Fitting a nanobody to a DUF3846 domain-containing protein

This site on a DUF3846 domain-containing protein mixes oily side chains with acidic ones across helices and loops. A binder faces the problem of covering nonpolar surface without stranding charged groups away from water. Here the binder is a nanobody, and each mutant makes one edit to the baseline, the best design so far. All structures and outcomes below are computed predictions, not laboratory measurements.

Target sequence: MKGLVFDTENRMQFKDFGEPLLDSLQKEVGGYIEVVHPKYLPEGLCMVVDDEGRLKGSAINNIASVLYGTPEHGQPIVGNAVILREGFVAGERDFVSLTEDDETGLILMLFALGISIKDESEAE

Starting nanobody: EVQLVESGGGLVQAGGSLRLFCAASGFTFSDSFMSWLRQAPGKRREWVALININGQTAYADSVKDRFTISRDNAKNTVSLQMNSLKPEDTAIYFCARVDLAEYFRGGRFFDYWGQGTQVTVSS

Here is the predicted structure of the unmutated complex.
């Protein structure tokens, strides 16, 4: 399952999440998961975050907060955030992998929004 | 009504330079992000360069430091200066418009592109 991780240090990484998917996502975000649909993500994509991150006092995720619309409403995203595509599997809503077009579109969208990413090694 | 017309393509020797132009009409050019795409024979269309409304630019790794995208809002044009050309740069080059609002609604990131202009780089 391919997703995009934004960490709390303004870095991003495309990552393959193993089975069981729920366990892999929980390890990444550091807790039980919550699914949100940020204002500045295209329809069909979602963001997975720690359900209790604010209670834990986790660090602010600047990239995810900008996508969520925090400058407009003041509610930040904290901790690591994972971007995945949503789709239908056997007639039910479920997570699906980011496509190659999603990967390119997300990178270009971040640039178009003026979001700065700290240098991180990106595999080809 | 949206029209993007590319020009300036042609045959050039490896190591040479070429400048592409794109004439835009049918929309408010100064409010639009603009891009160049290319499609080599037998390959997928790939992104080359992007310029936002403030003149900030981004480039694909394969063309970084060799290509320069620019815009002239007074003339409604986008240009691509291509230096140090390689045979691998041989492609049809397309001028493209970006529509972020449509992209957020689940649409395509590049919502219009022109007919393209052929660039051929010989060894």
């Amino acid at each position: 399952m391919k997703g995009l991780v934004f960490d709390t240090e303004n870095r991003m990484q495309f990552k393959d999440f193993g089975e069981p998917l729920l366990d892999s996502l929980q390890k990444e975000v550091g807790g039980y998961i919550e699914v949100v649909h940020p204002k500045y993500l295209p329809e069909g994509l979602c963001m997975v975050v720690d359900d209790e991150g604010r209670l834990k006092g986790s660090a602010i995720n600047n990239i995810a907060s900008v996508l969520y619309g925090t400058p407009e409403h003041g509610q930040p995203i904290v901790g690591n955030a994972v971007i995945l595509r949503e789709g239908f599997v056997a007639g039910e809503r479920d997570f699906v992998s980011l496509t190659e077009d999603d990967e390119t579109g997300l990178i270009l969208m971040l640039f178009a929004l003026g979001i700065s990413i700290k240098d991180e090694s990106e595999a080809e | 009504e949206v029209q993007l017309v590319e020009s300036g393509g042609g045959l050039v020797q490896a190591g040479g330079s070429l400048r592409l132009f794109c004439a835009a009409s049918g929309f408010t050019f100064s409010d639009s992000f603009m891009s160049w795409l290319r499609q080599a024979p037998g390959k997928r269309r790939e992104w080359v360069a992007l310029i936002n409304i403030n003149g900030q630019t981004a480039y694909a790794d394969s063309v970084k430091d060799r290509f320069t995208i620019s815009r002239d809002n007074a003339k409604n044009t986008v240009s691509l200066q291509m230096n140090s050309l390689k045979p691998e740069d041989t492609a049809i080059y397309f001028c493209a418009r970006v529509d972020l609002a449509e992209y957020f609604r689940g649409g395509r990131f590049f919502d219009y592109w022109g007919q393209g202009t052929q660039v051929t780089v010989s060894s």

Residues are numbered sequentially along each chain, not by an antibody scheme.

Problem: What does L50E, which puts an acid in the binder's CDR2, do?

Solution: The mutant ranks lower and is dropped. Leu50 rests against the target's Phe111, whereas with glutamate no reliable binding pose emerges. Burying a negative charge against a nonpolar ring is probably costly.

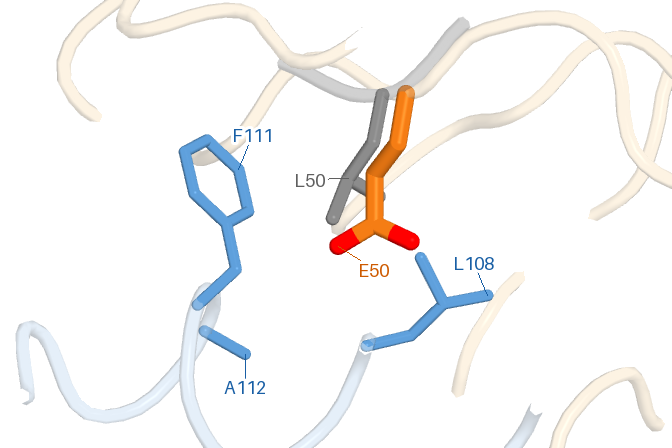
L50E beside target Leu108, Phe111 and Ala112, with the old side chain in gray, the new one in orange and target residues in blue. The close-ups each come from a single predicted structure, whose polar contacts are dashed; the text counts only contacts that most of the models share.

Problem: How does Y103L, trading a CDR3 tyrosine for leucine, fare?

Solution: Predicted affinity is far lower, so tyrosine stays. Tyr103 lies against the target's Pro42, Gly105 and Met109 and hydrogen-bonds to the Gly105 backbone. The mutant cannot be placed with confidence, suggesting that an oily side chain alone cannot replace the long, hydroxyl-tipped ring.

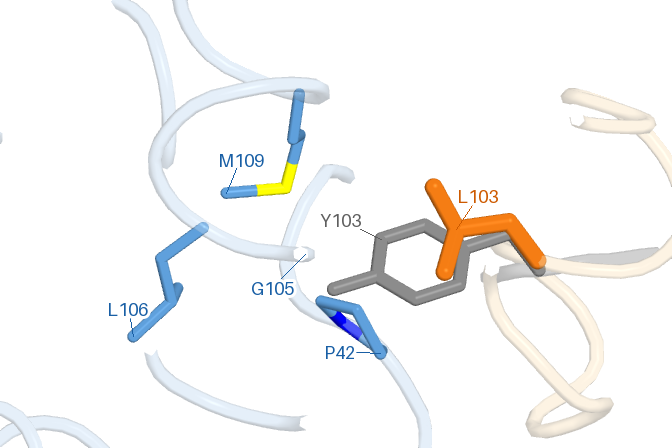
Y103L with target Pro42, Gly105, Leu106 and Met109.

Problem: What follows from A58N, which adds an amide to CDR2?

Solution: The ranking is about level, and the baseline stands. Alanine and asparagine both contact the target's Phe111, so there seems to be room for a larger, polar group but no reward for it.

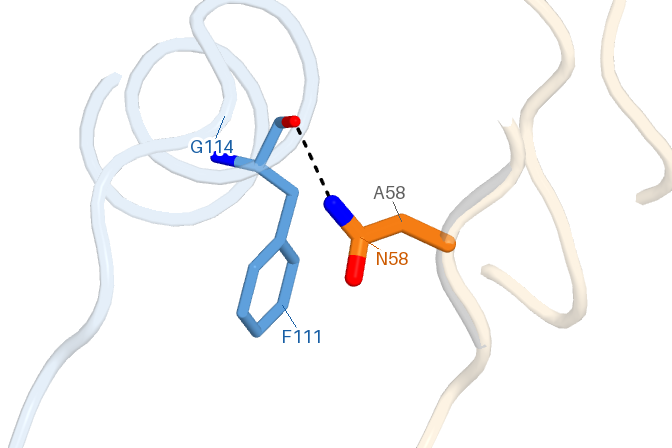
A58N near target Phe111 and Gly114, with the old binder superimposed on the new pose.

Problem: What happens when F104K replaces a CDR3 ring with lysine?

Solution: This edit is predicted to weaken binding greatly and is discarded. Phe104 nestles among the target's Tyr40, Pro42, Met109 and Leu113, and its backbone hydrogen-bonds to that of target Glu43. Lysine leaves the pose uncertain, probably because its charge is poorly accommodated among these hydrophobic neighbors.

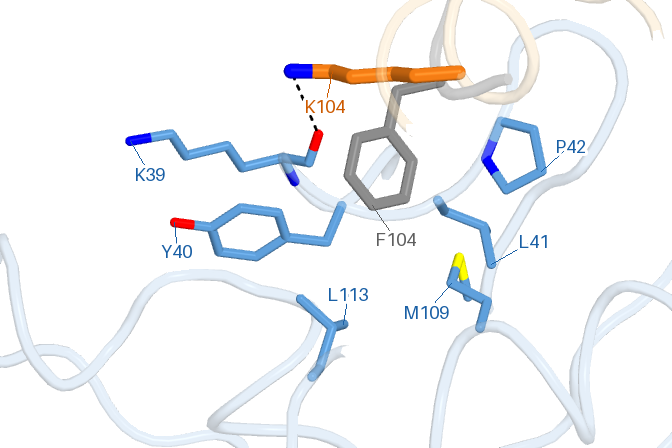
F104K with target Lys39, Tyr40, Leu41, Pro42, Met109 and Leu113.

Problem: How does T57V, exchanging a hydroxyl for a methyl in CDR2, compare?

Solution: Predicted affinity is essentially unchanged, and threonine stays. Either residue only grazes the target's Phe111, so the extra methyl likely has little to cover. The hydrogen bond from binder Tyr103 to target Gly105 disappears at no evident cost.

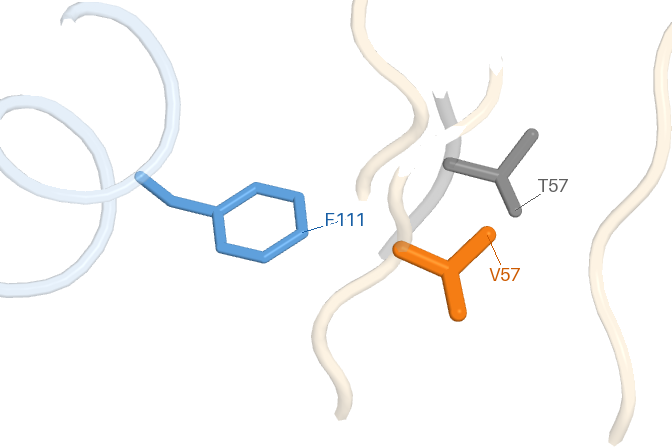
T57V beside target Phe111.

Problem: What does Q56L, making the neighboring CDR2 position nonpolar, do?

Solution: The mutant ranks about the same and is not kept. Leucine, like glutamine, merely brushes the target's Phe111. Elsewhere, binder Leu50 gains contact with target Leu108, while binder Tyr103 loses its hydrogen bond to target Gly105. These shifts may cancel or may simply matter little.

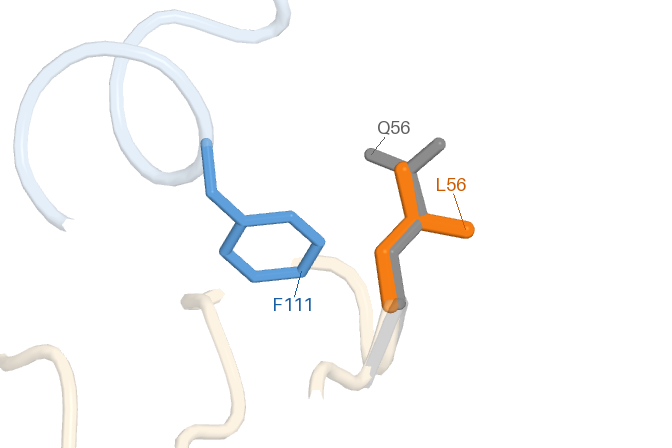
Q56L beside target Phe111.

Problem: How does Y103S, which retains a hydroxyl in CDR3 but removes the ring, fare?

Solution: It is expected to be a much weaker binder, and the baseline holds. No dependable pose emerges. Serine is presumably too short to cover the target's Pro42, Gly105 and Met109 or to put its hydroxyl where tyrosine does.

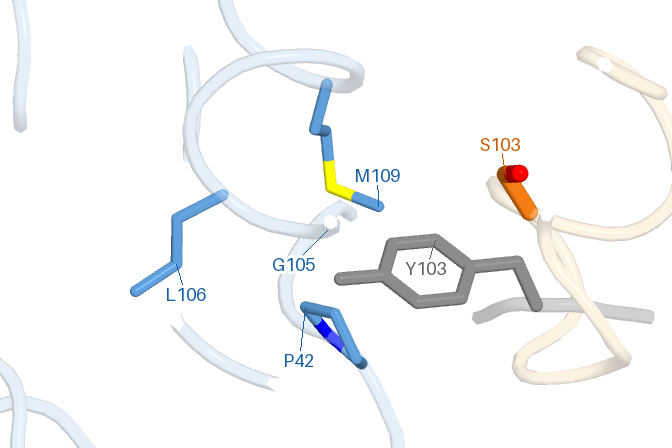
Y103S with target Pro42, Gly105, Leu106 and Met109.

Problem: What comes of R105Y, swapping a positive CDR3 side chain for an aromatic one?

Solution: The mutant ranks far lower and is set aside. Binder Arg105 only skims the target's Glu43, yet with tyrosine the complex cannot be modelled confidently. So slight a contact does not explain the loss, though attraction to the nearby acid may contribute.

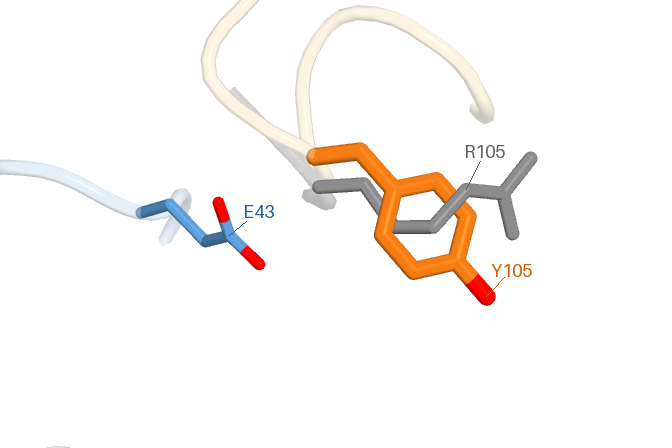
R105Y beside target Glu43.

Problem: What is the effect of L50I, which moves a side-chain branch in CDR2?

Solution: The mutant is predicted to bind better and becomes the baseline. Ile50 keeps leucine's contact with target Phe111, and binder Phe104 now also reaches target Leu41. Branching nearer the backbone may seat the interface more snugly while preserving the nonpolar character that glutamate lacks.

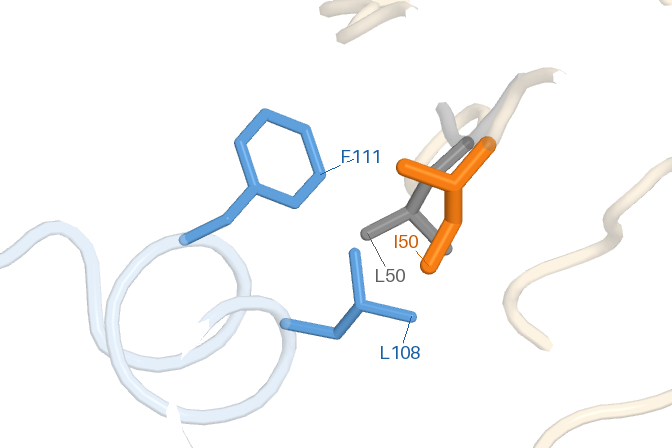
L50I with target Leu108 and Phe111.

Problem: How does F104L, placing a smaller hydrophobic residue in CDR3, compare?

Solution: Predicted affinity is lower, so phenylalanine remains. Leu104 retains the target's Tyr40, Leu41 and Pro42 and the backbone bond to Glu43, but loses Met109 and Leu113. Binder Leu100 picks up target Met109, apparently without compensating. The ring seems to bridge the target's loop and helix, while leucine holds only the loop.

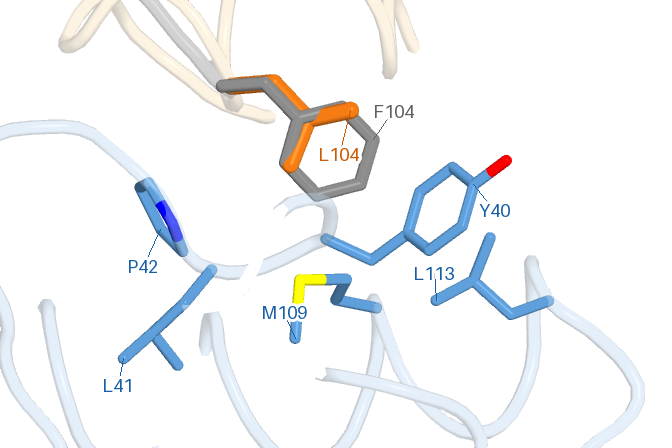
F104L with target Tyr40, Leu41, Pro42, Met109 and Leu113.

Problem: What happens when Q56R brings arginine into CDR2?

Solution: The edit is predicted to strengthen binding and is carried forward. In the baseline, Gln56 lies against the target's Phe111. Arginine keeps that contact and adds a hydrogen bond to the Phe111 backbone. A long hydrogen-bond donor plausibly supplies what the shorter glutamine and nonpolar leucine do not.

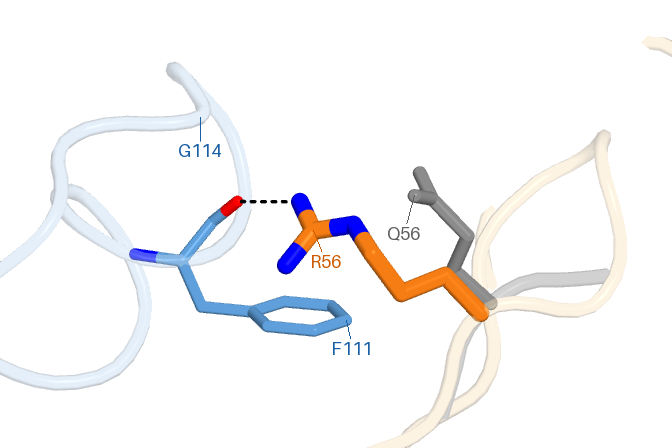
Q56R with target Phe111 and Gly114.

Problem: What does N52S, shortening a polar CDR2 side chain, do?

Solution: This mutant ranks higher and is the new baseline. Both residues contact the target's Phe111. In the binder's framework, Arg44 settles against target Glu100 and gives up its salt bridge to target Asp101. Serine may ease the fit beside the ring, but the contacts offer no clear cause.

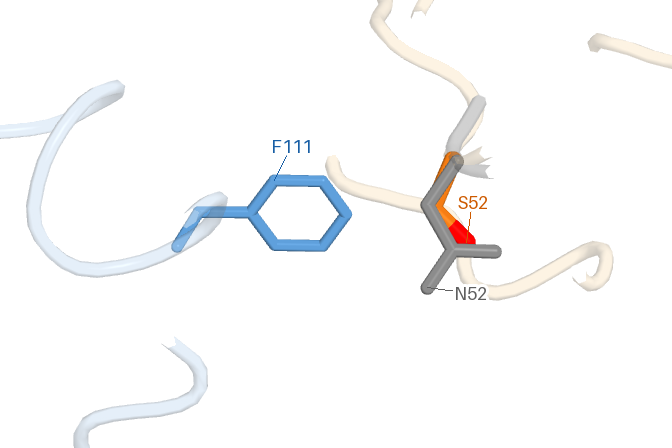
N52S beside target Phe111.

Problem: How does G106P, replacing a CDR3 glycine with proline, fare?

Solution: It is predicted to bind far worse, so glycine stays. Binder Gly106 lightly touches target Glu43, while proline makes no lasting contact. Binder Phe33 loses target Ala112, and binder Arg44 trades its packing and salt bridge with target Glu100 for a bridge to Asp101. Binder Trp47 and Tyr103 newly meet target Thr104 and Tyr40, respectively. Such scattered changes suggest that proline's restricted backbone reshapes the loop and shifts the whole nanobody.

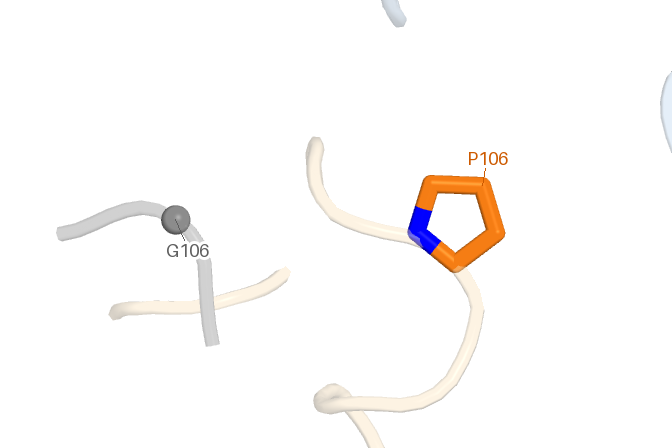
G106P with the old binder superimposed on the new pose and no target residue near enough to draw.

Problem: What follows from R105K, exchanging one positive CDR3 residue for another?

Solution: The ranking hardly moves, and arginine is retained. Lysine makes the same glancing contact with the target's Glu43. Set beside the tyrosine mutant, this suggests that a flexible, positive side chain matters more than its exact shape.

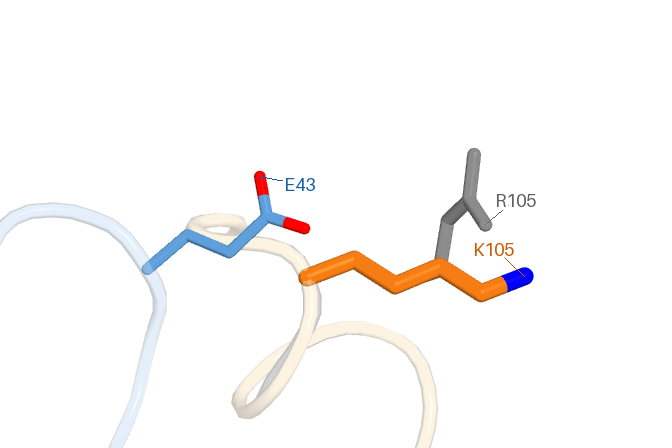
R105K beside target Glu43.

Problem: What does Y103L do in CDR3 now that CDR2 has changed?

Solution: Predicted affinity is again far lower, and the edit is dropped. Here Tyr103 covers the target's Pro42, Gly105 and Met109 and hydrogen-bonds to the backbone of target Leu106. Leucine keeps only Met109. Among other shifts, binder Leu100 and Phe104 lose target Ala112 and Leu41, respectively, while binder Trp47 gains target Thr104 and Ile107. Tyrosine appears to help position its neighbors.

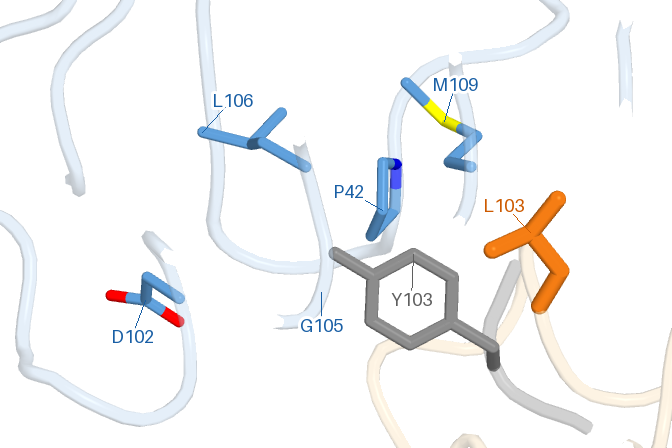
Y103L with target Pro42, Asp102, Gly105, Leu106 and Met109.

Problem: How does I50L, restoring the original CDR2 leucine, compare?

Solution: The mutant is expected to be a weaker binder, so isoleucine stays. Both isomers contact the target's Leu108 and Phe111, but with leucine, Phe33 in the binder's CDR1 loses target Phe111. This supports the idea that the branch position tunes the surrounding packing.

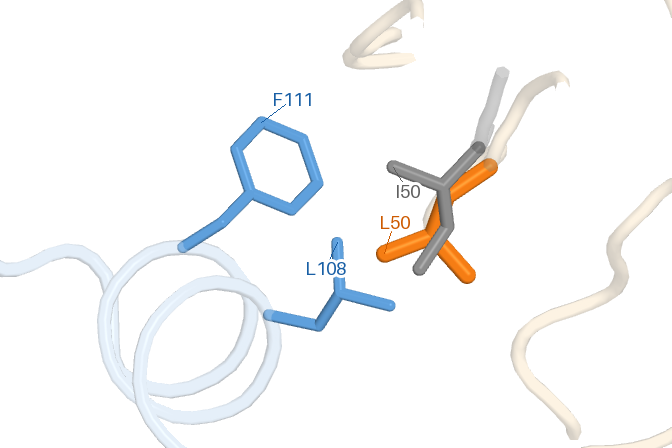
I50L with target Leu108 and Phe111.

Problem: What comes of Y103I, putting isoleucine in place of the CDR3 tyrosine?

Solution: It ranks far lower and is not adopted. Like leucine, isoleucine holds the target's Met109 but loses Pro42, Gly105 and the bond to Leu106. Binder Trp47 again gains target Thr104 and Ile107, binder Phe33 loses target Ala112, and binder Arg44 moves from target Glu100 to Asp101. Neither aliphatic shape seems able to match tyrosine's reach.

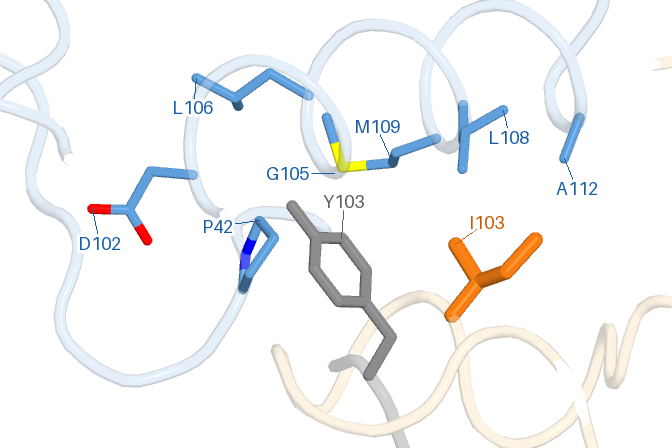
Y103I with target Pro42, Asp102, Gly105, Leu106, Leu108, Met109 and Ala112.

The best design overall carries L50I, N52S and Q56R, all in CDR2. It ranks far higher than the start, and its interface is modelled with confidence.

Final nanobody: EVQLVESGGGLVQAGGSLRLFCAASGFTFSDSFMSWLRQAPGKRREWVAIISINGRTAYADSVKDRFTISRDNAKNTVSLQMNSLKPEDTAIYFCARVDLAEYFRGGRFFDYWGQGTQVTVSS

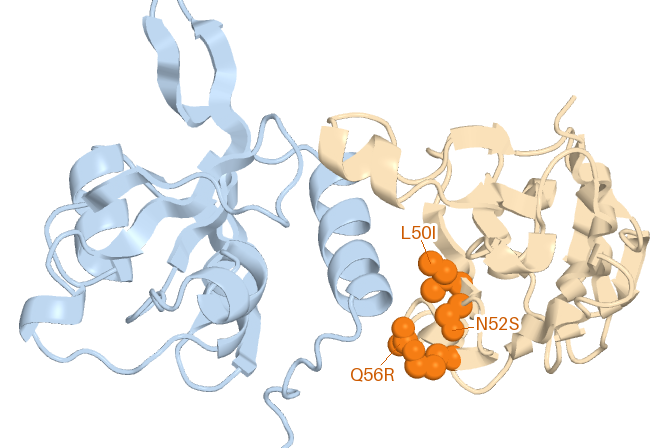
The final complex, with the target in pale blue, the binder in pale orange and the side chains that differ from the start as orange spheres.

Against this target, the predictions favor aromatic anchors in CDR3. Binder Tyr103 covers target Pro42, Gly105 and Met109, and binder Phe104 spans from the target's Tyr40 loop to Met109 and Leu113. Beside them, the binder does best with a positive residue at 105 and glycine at 106.

Around the target's Phe111, the predictions favor nonpolar, branched Ile50, small Ser52 and a long donor, Arg56, that reaches the target backbone. Binder positions 57 and 58 tolerate the modest edits tried. Untested by edits, binder Trp47, Phe109 and Phe110 cover target Leu108, binder Phe33 and Leu100 meet target Ala112, and binder Arg44 pairs with target Glu100.

The same predictions argue against giving the binder an acid at 50, lysine at 104, smaller nonaromatic residues at 103 or 104, tyrosine at 105 or proline at 106.